# Nanobody variants against an ArsR family regulator

The target is an ArsR family transcriptional regulator from Sulfuracidifex metallicus: MDQKAMVEEEIITLLKEGSLTSTEIMEKVIRKGIDATAEDIRQVLADMVREGKVNKKVDYDKKKFIFYLNVES

The starting nanobody, numbered sequentially along its chain: QVQLQESGGGLVQAGGSLRLSCAKSGRKVVILSVGWFRQAPGKEREFVAAIYTYTDRTNYADSVKGRFTILRDKGMNTAYLQMNSLEPEDTAVYYCAASERFTTTAGKYDFWGQGTQVTVSS

Here is the predicted structure of the unmutated complex.
Amino acid sequence: MDQKAMVEEEIITLLKEGSLTSTEIMEKVIRKGIDATAEDIRQVLADMVREGKVNKKVDYDKKKFIFYLNVES
Amino acid sequence: QVQLQESGGGLVQAGGSLRLSCAKSGRKVVILSVGWFRQAPGKEREFVAAIYTYTDRTNYADSVKGRFTILRDKGMNTAYLQMNSLEPEDTAVYYCAASERFTTTAGKYDFWGQGTQVTVSS
């Protein structure tokens, strides 16, 4: 399984528990020990948003973008 | 609780095809893997195929690669197993399962259907 796939799966696993900012995502992925740089993680996240795998919205309380999954019925 | 219901099993001649369906209902839980497992009499349950939600990545047991295809509905309430070029060795009870993890390991699947019989005759 390649680096992109490992990062994607970890991002989805993290977001299963709730929405996160990009900084929180990067920190948690790195702490998991996945062999990826912060830039790699940001690029994967951006690709996932573009591909519709993850959603992005503004969180006005945090004044940042937050990322989340659509929970399908 | 999450409920899974298989359908589409039956008797088919060798070389034939069947399509199994698995419908999910009940409590809304974020599912990351949907898989099919099978168990023949006197054998241990074995992995057949899985699809990871959100990414649509698939995994197959070597014994079924090229013959079976796992698919899911866009709404993620239903998964399918298209079984082509069936052999008598594919005879088993087929179980749909779902996991809150990305996994192909049976022990990490949290929710299981009751099973549907597939019998492939010579």

All structures and binding outcomes here are computed predictions, with no experiment behind them.

## CDR1 and its neighbouring loops

Does predicted binding survive V30Q/T55W intact? Binder Val30 in CDR1 rests against target Lys16 and Val71, while Thr55 in CDR2 only grazes target Glu8, Ile12 and Lys53.

Result: No, it weakens sharply, leaving no reliable placement of the nanobody. Tryptophan may crowd the interface, or glutamine may suit valine's nonpolar contacts poorly.

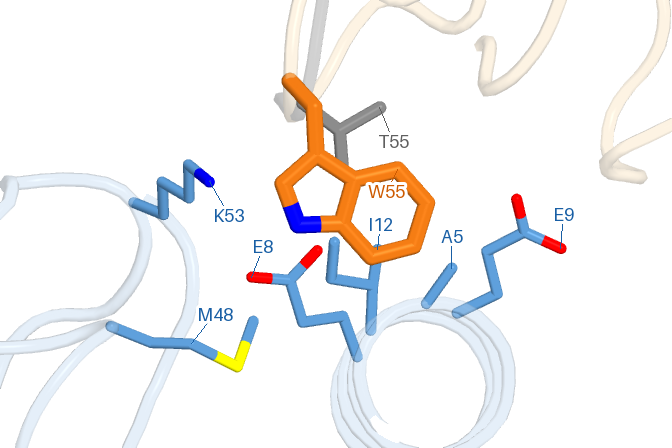
Binder change T55W, overlaid on the earlier pose near target Glu8, Ile12 and Lys53, with the old side chain gray, the new one orange and target residues blue. These views use one predicted model apiece and draw its polar contacts as dashes; the text goes by what most predictions agree on, which may be fewer bonds.

Is predicted binding diminished in the K28G/R101T variant? Binder Lys28 lies against target Ser73, and Arg101 in CDR3 has no lasting contact.

Result: No, it is enhanced, and this becomes the parent sequence, the base for further changes. Neither new residue holds the target, but binder Glu100 stops packing against target Lys16 and gains a backbone hydrogen bond to it. The loops may settle differently, though neither change can be credited alone.

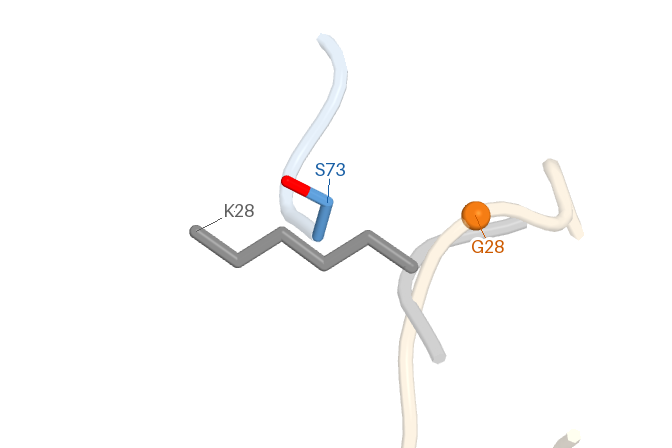
Binder change K28G beside target Ser73.

Should we prioritize L32I/A106P for synthesis? Binder Leu32 in CDR1 sits against target Ile12 and Lys16, while Ala106 in CDR3 makes no consistent contact.

Result: No, predicted binding falls steeply, with no credible docked structure. Isoleucine branches closer to the backbone and proline restricts a loop, so either could disturb the fit.

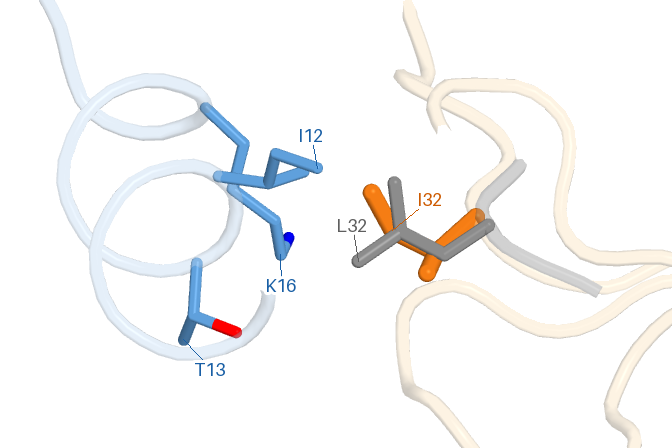
Binder change L32I near target Ile12, Thr13 and Lys16.

Is L32I/Y52F predicted to be a stronger binder? The same Leu32 change now accompanies removal of the hydroxyl from CDR2's Tyr52, which leans on target Glu9.

Result: No, it is weaker. Ile32 only brushes target Ile12, Phe52 only brushes target Glu9, and binder Met76 leaves target Glu72. Looser packing seems to outweigh new salt bridges from binder Arg57 to target Glu8 and binder Arg72 to target Glu72, plus a hydrogen bond from binder Asn77 to target Ser73.

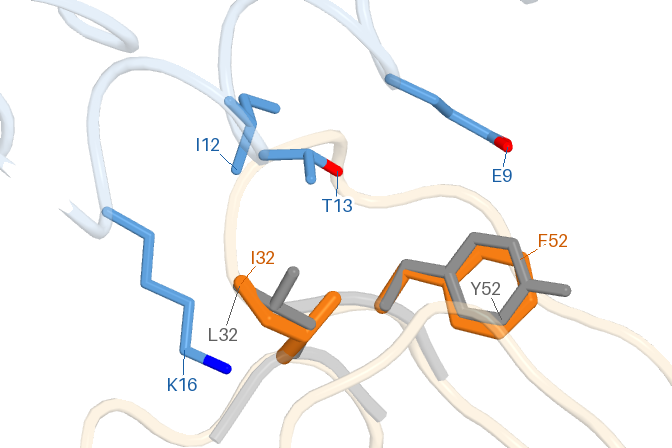
Binder changes L32I/Y52F with target Glu9, Ile12, Thr13 and Lys16.

## Facing the target's first helix

Is binding expected to withstand R57Y/E100L? Binder Arg57 in CDR2 touches target Met1 and forms a salt bridge with target Glu9. Glu100 bonds to target Lys16 through its backbone.

Result: No, it weakens drastically, and the placement becomes uncertain. Tyrosine cannot keep the salt bridge, a plausible cause, though Leu100 may contribute.

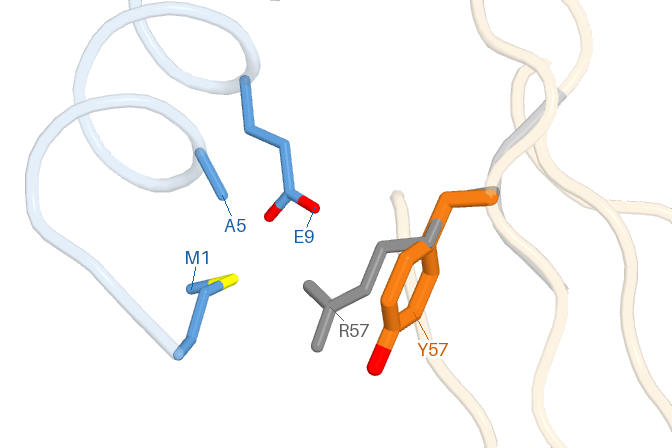
Binder change R57Y, overlaid on the earlier pose by target Met1, Ala5 and Glu9.

Does F102Y/T103S diminish predicted binding? Binder Phe102 in CDR3 lies across target Glu9 and Ile12, and neighbouring Thr103 has no stable contact.

Result: Yes, greatly, and no dependable complex emerges. The ring's added hydroxyl may be hard to accommodate, but an effect of Ser103 on the loop cannot be excluded.

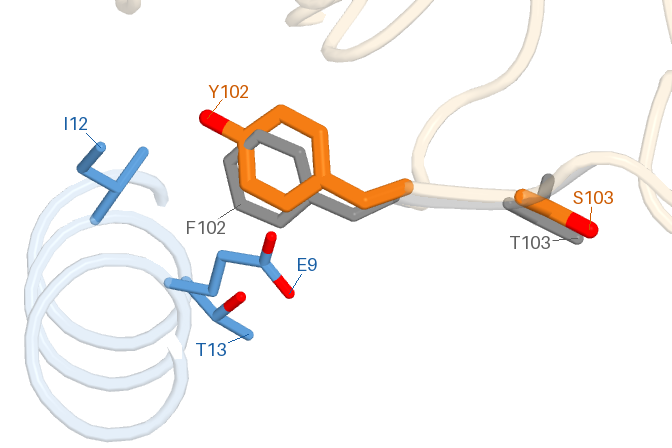
Binder changes F102Y/T103S, overlaid on the earlier pose near target Glu9, Ile12 and Thr13.

Does Y52F/F102R deserve priority? Both original binder rings touch target Glu9, and Phe102 also covers target Ile12.

Result: No, predicted binding drops heavily, with no trustworthy pose. Arginine might seem a natural partner for glutamate, but it probably replaces the ring poorly against nonpolar Ile12.

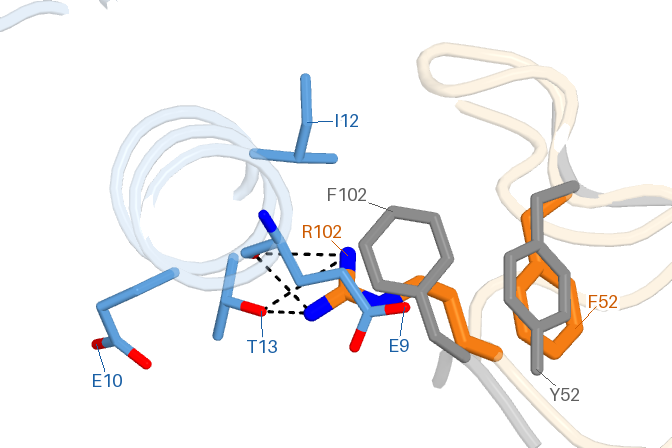
Binder changes Y52F/F102R with target Glu9, Glu10, Ile12 and Thr13.

Does L32I alone make a stronger binder in the model? It replaces only the leucine lying against target Ile12 and Lys16.

Result: No, a much weaker one. The nanobody shifts, Ile32 merely skims both residues, and binder Met76 loses target Glu72. In this parent sequence, moving a single branch appears enough to spoil the packing.

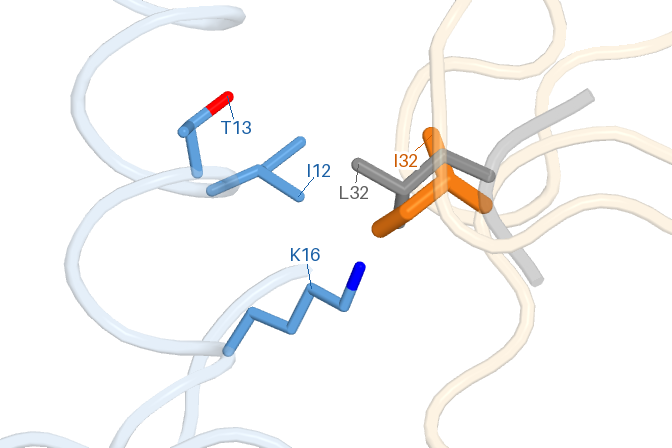
Binder change L32I beside target Ile12, Thr13 and Lys16.

Does predicted binding survive Y52F/F102Y? This takes a hydroxyl from binder Tyr52, beside target Glu9, and adds one to Phe102, against target Glu9 and Ile12.

Result: No, it weakens severely, without a convincing pose. Tyr102 has now fared badly with two different partners, which casts suspicion on it.

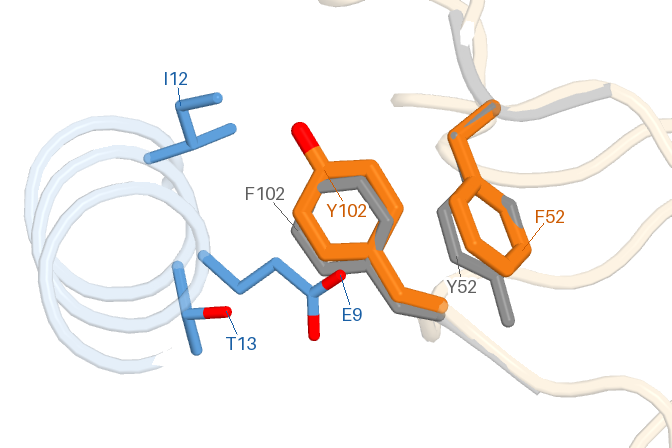
Binder changes Y52F/F102Y, overlaid on the earlier pose at target Glu9, Ile12 and Thr13.

Is predicted binding diminished by L32I/E100N? Both binder positions meet target Lys16, Leu32 by packing and Glu100 through its backbone. Leu32 also touches target Ile12.

Result: No, it is enhanced, and this is the new parent sequence. Ile32 packs against both residues, Asn100 keeps the backbone hydrogen bond, and binder Arg57 gains a salt bridge to target Glu8.

Since L32I alone did badly, Asn100 makes the difference in this pairing. Removing a negative charge near an acidic helix may help, although E100N is never tested alone.

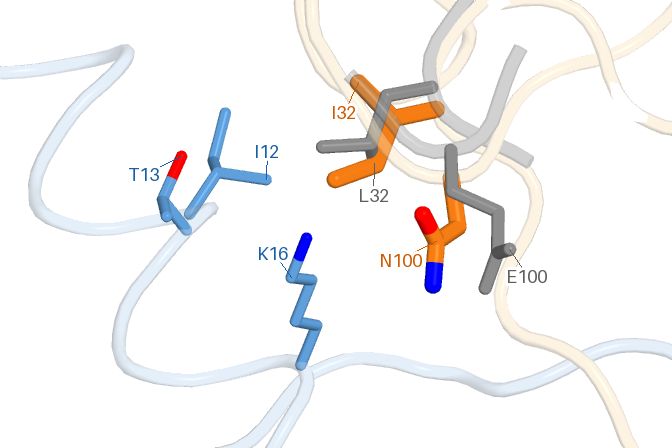
Binder changes L32I/E100N with target Ile12, Thr13 and Lys16.

## Around the ends of the loops

Should we prioritize Y54K? Binder Tyr54 in CDR2 nestles against target Ile12 and Leu69 and hydrogen bonds to the backbone of target Asn70.

Result: No, predicted binding plunges and no reliable pose remains. Lysine probably cannot replace the broad ring and its hydroxyl, and it would bring positive charge near target Lys53.

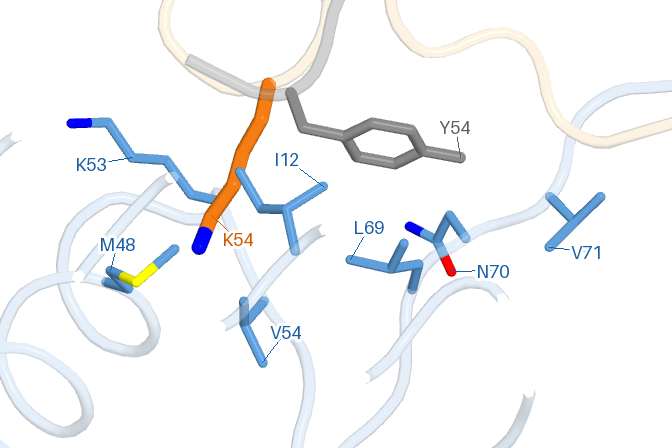
Binder change Y54K, overlaid on the earlier pose among target Ile12, Lys53, Leu69 and Asn70.

Is V29N/F102H expected to bind more strongly? Binder Val29 in CDR1 just reaches target Val71, while Phe102 covers target Glu9 and Ile12.

Result: No, far more weakly, with the placement unresolved. Both changes add polarity beside nonpolar target residues, so either could be responsible.

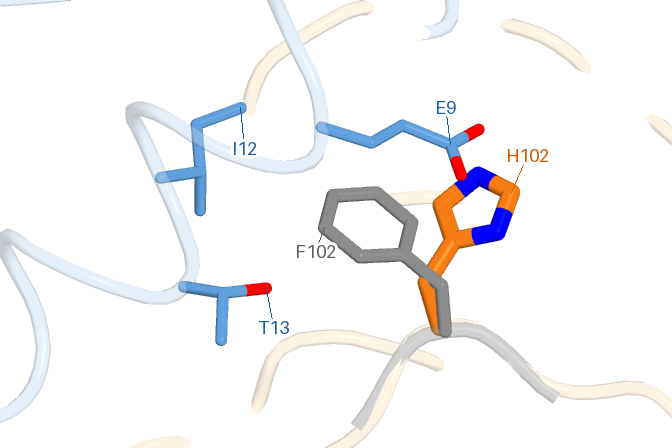
Binder change F102H, overlaid on the earlier pose near target Glu9, Ile12 and Thr13.

Does modelled binding come through R27D/F102W intact? Binder Arg27 in CDR1 contacts target Ser73, and Phe102 rests on target Glu9 and Ile12.

Result: No, it weakens greatly, and no credible complex forms. Tryptophan may be too large, or aspartate may be repelled by target Glu72.

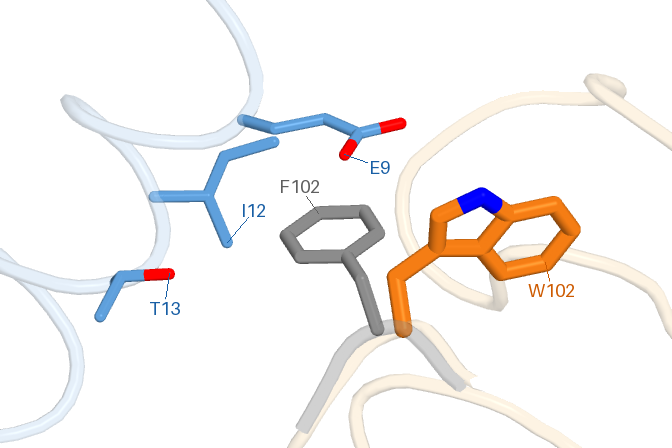
Binder change F102W, overlaid on the earlier pose by target Glu9, Ile12 and Thr13.

Does R57K/F102R diminish predicted binding? Binder Arg57 touches target Ala5 and pairs with Glu8 and Glu9, despite the like charge of nearby target Lys53. Phe102 still covers target Glu9 and Ile12.

Result: Yes, severely, leaving the pose uncertain. Lysine keeps the charge but lacks arginine's forked tip for bridging two glutamates. Because Arg102 also appeared in an earlier poor variant, we cannot single out Lys57.

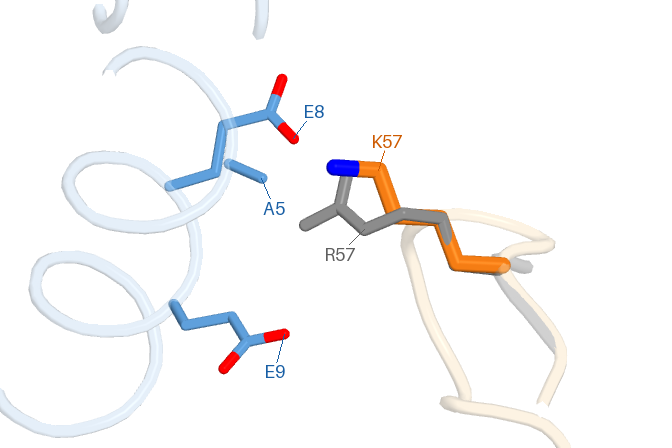
Binder change R57K, overlaid on the earlier pose beside target Ala5, Glu8 and Glu9.

## Individual positions across the interface

Is Y52F alone worth prioritizing? In the current parent sequence, binder Tyr52 has no persistent target contact.

Result: Not particularly; predicted binding is about the same, and Tyr52 stays. Phe52 lightly touches target Glu9. The hydroxyl seems dispensable here, suggesting that the changes paired with Y52F earlier did most of the harm.

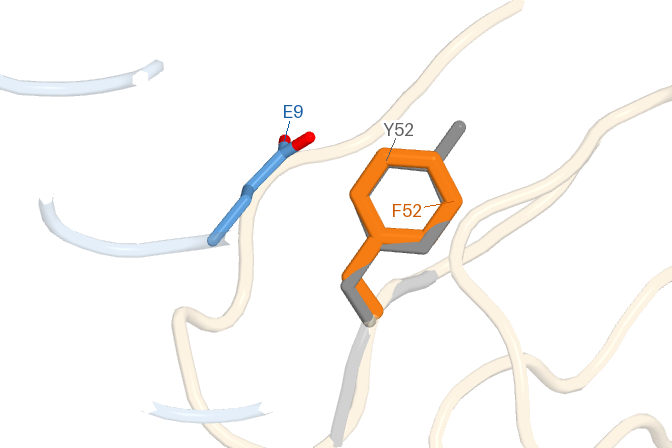
Binder change Y52F beside target Glu9.

Is F102L a stronger binder by prediction? Only the binder ring lying on target Glu9 and Ile12 is replaced.

Result: No, it is far weaker, with no dependable placement. Leucine is also hydrophobic, so this position apparently needs phenylalanine's size and flat shape as well.

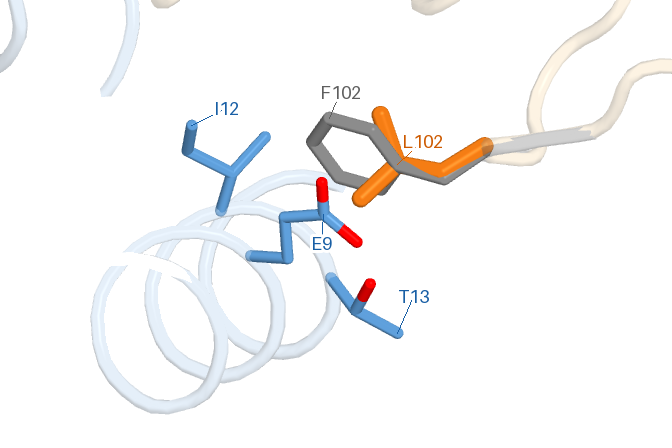
Binder change F102L, overlaid on the earlier pose near target Glu9, Ile12 and Thr13.

Does predicted binding survive G26S intact? Binder Gly26, at the start of CDR1, has no regular contact with the target.

Result: Yes, and it improves, so Ser26 is kept. Both its hydroxyl and its backbone hydrogen bond to target Glu72. Binder Gly28 gains a backbone-to-backbone bond with the same residue, and binder Met76 settles against target Asn70. This small polar side chain probably helps secure the target's tail.

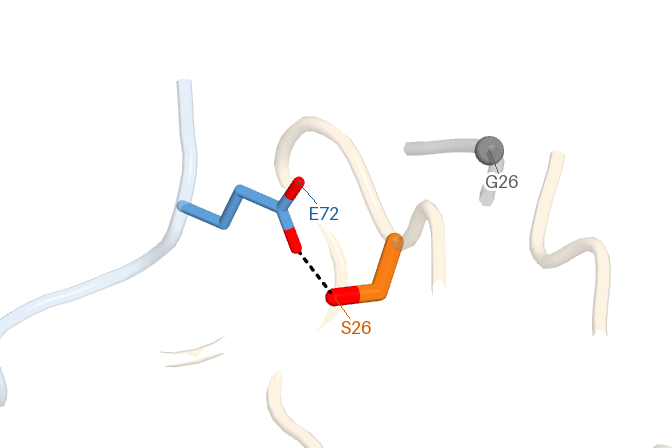
Binder change G26S beside target Glu72.

## What the target asks of a binder

The best design carries G26S/K28G/L32I/E100N/R101T and is predicted to bind far better than the start, with a confidently modelled interface: QVQLQESGGGLVQAGGSLRLSCAKSSRGVVIISVGWFRQAPGKEREFVAAIYTYTDRTNYADSVKGRFTILRDKGMNTAYLQMNSLEPEDTAVYYCAASNTFTTTAGKYDFWGQGTQVTVSS

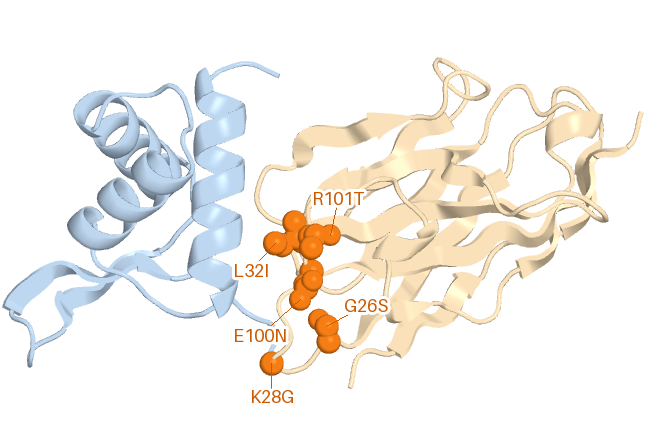
The final complex, with the target pale blue, the binder pale orange and side chains that differ from the start as orange spheres.

The predictions favor nonpolar packing around target Ile12, supplied by binder Phe102, Tyr54 and Ile32. Tyr54 also reaches target Leu69 and the Asn70 backbone. Every variant replacing Phe102 or Tyr54 fares much worse, and single changes confirm this for Leu102 and Lys54.

Around that core, they favor keeping binder Arg57 against target Glu8 and Glu9, with Val30, Ile32 and neutral Asn100 meeting target Lys16. At the tail, target Glu72 takes hydrogen bonds from binder Ser26 and Gly28 and a salt bridge from framework Lys24. Binder position 52 tolerates tyrosine or phenylalanine.

The predictions argue against exchanging either core ring, even for a similar side chain, and against introducing Ile32 without Asn100.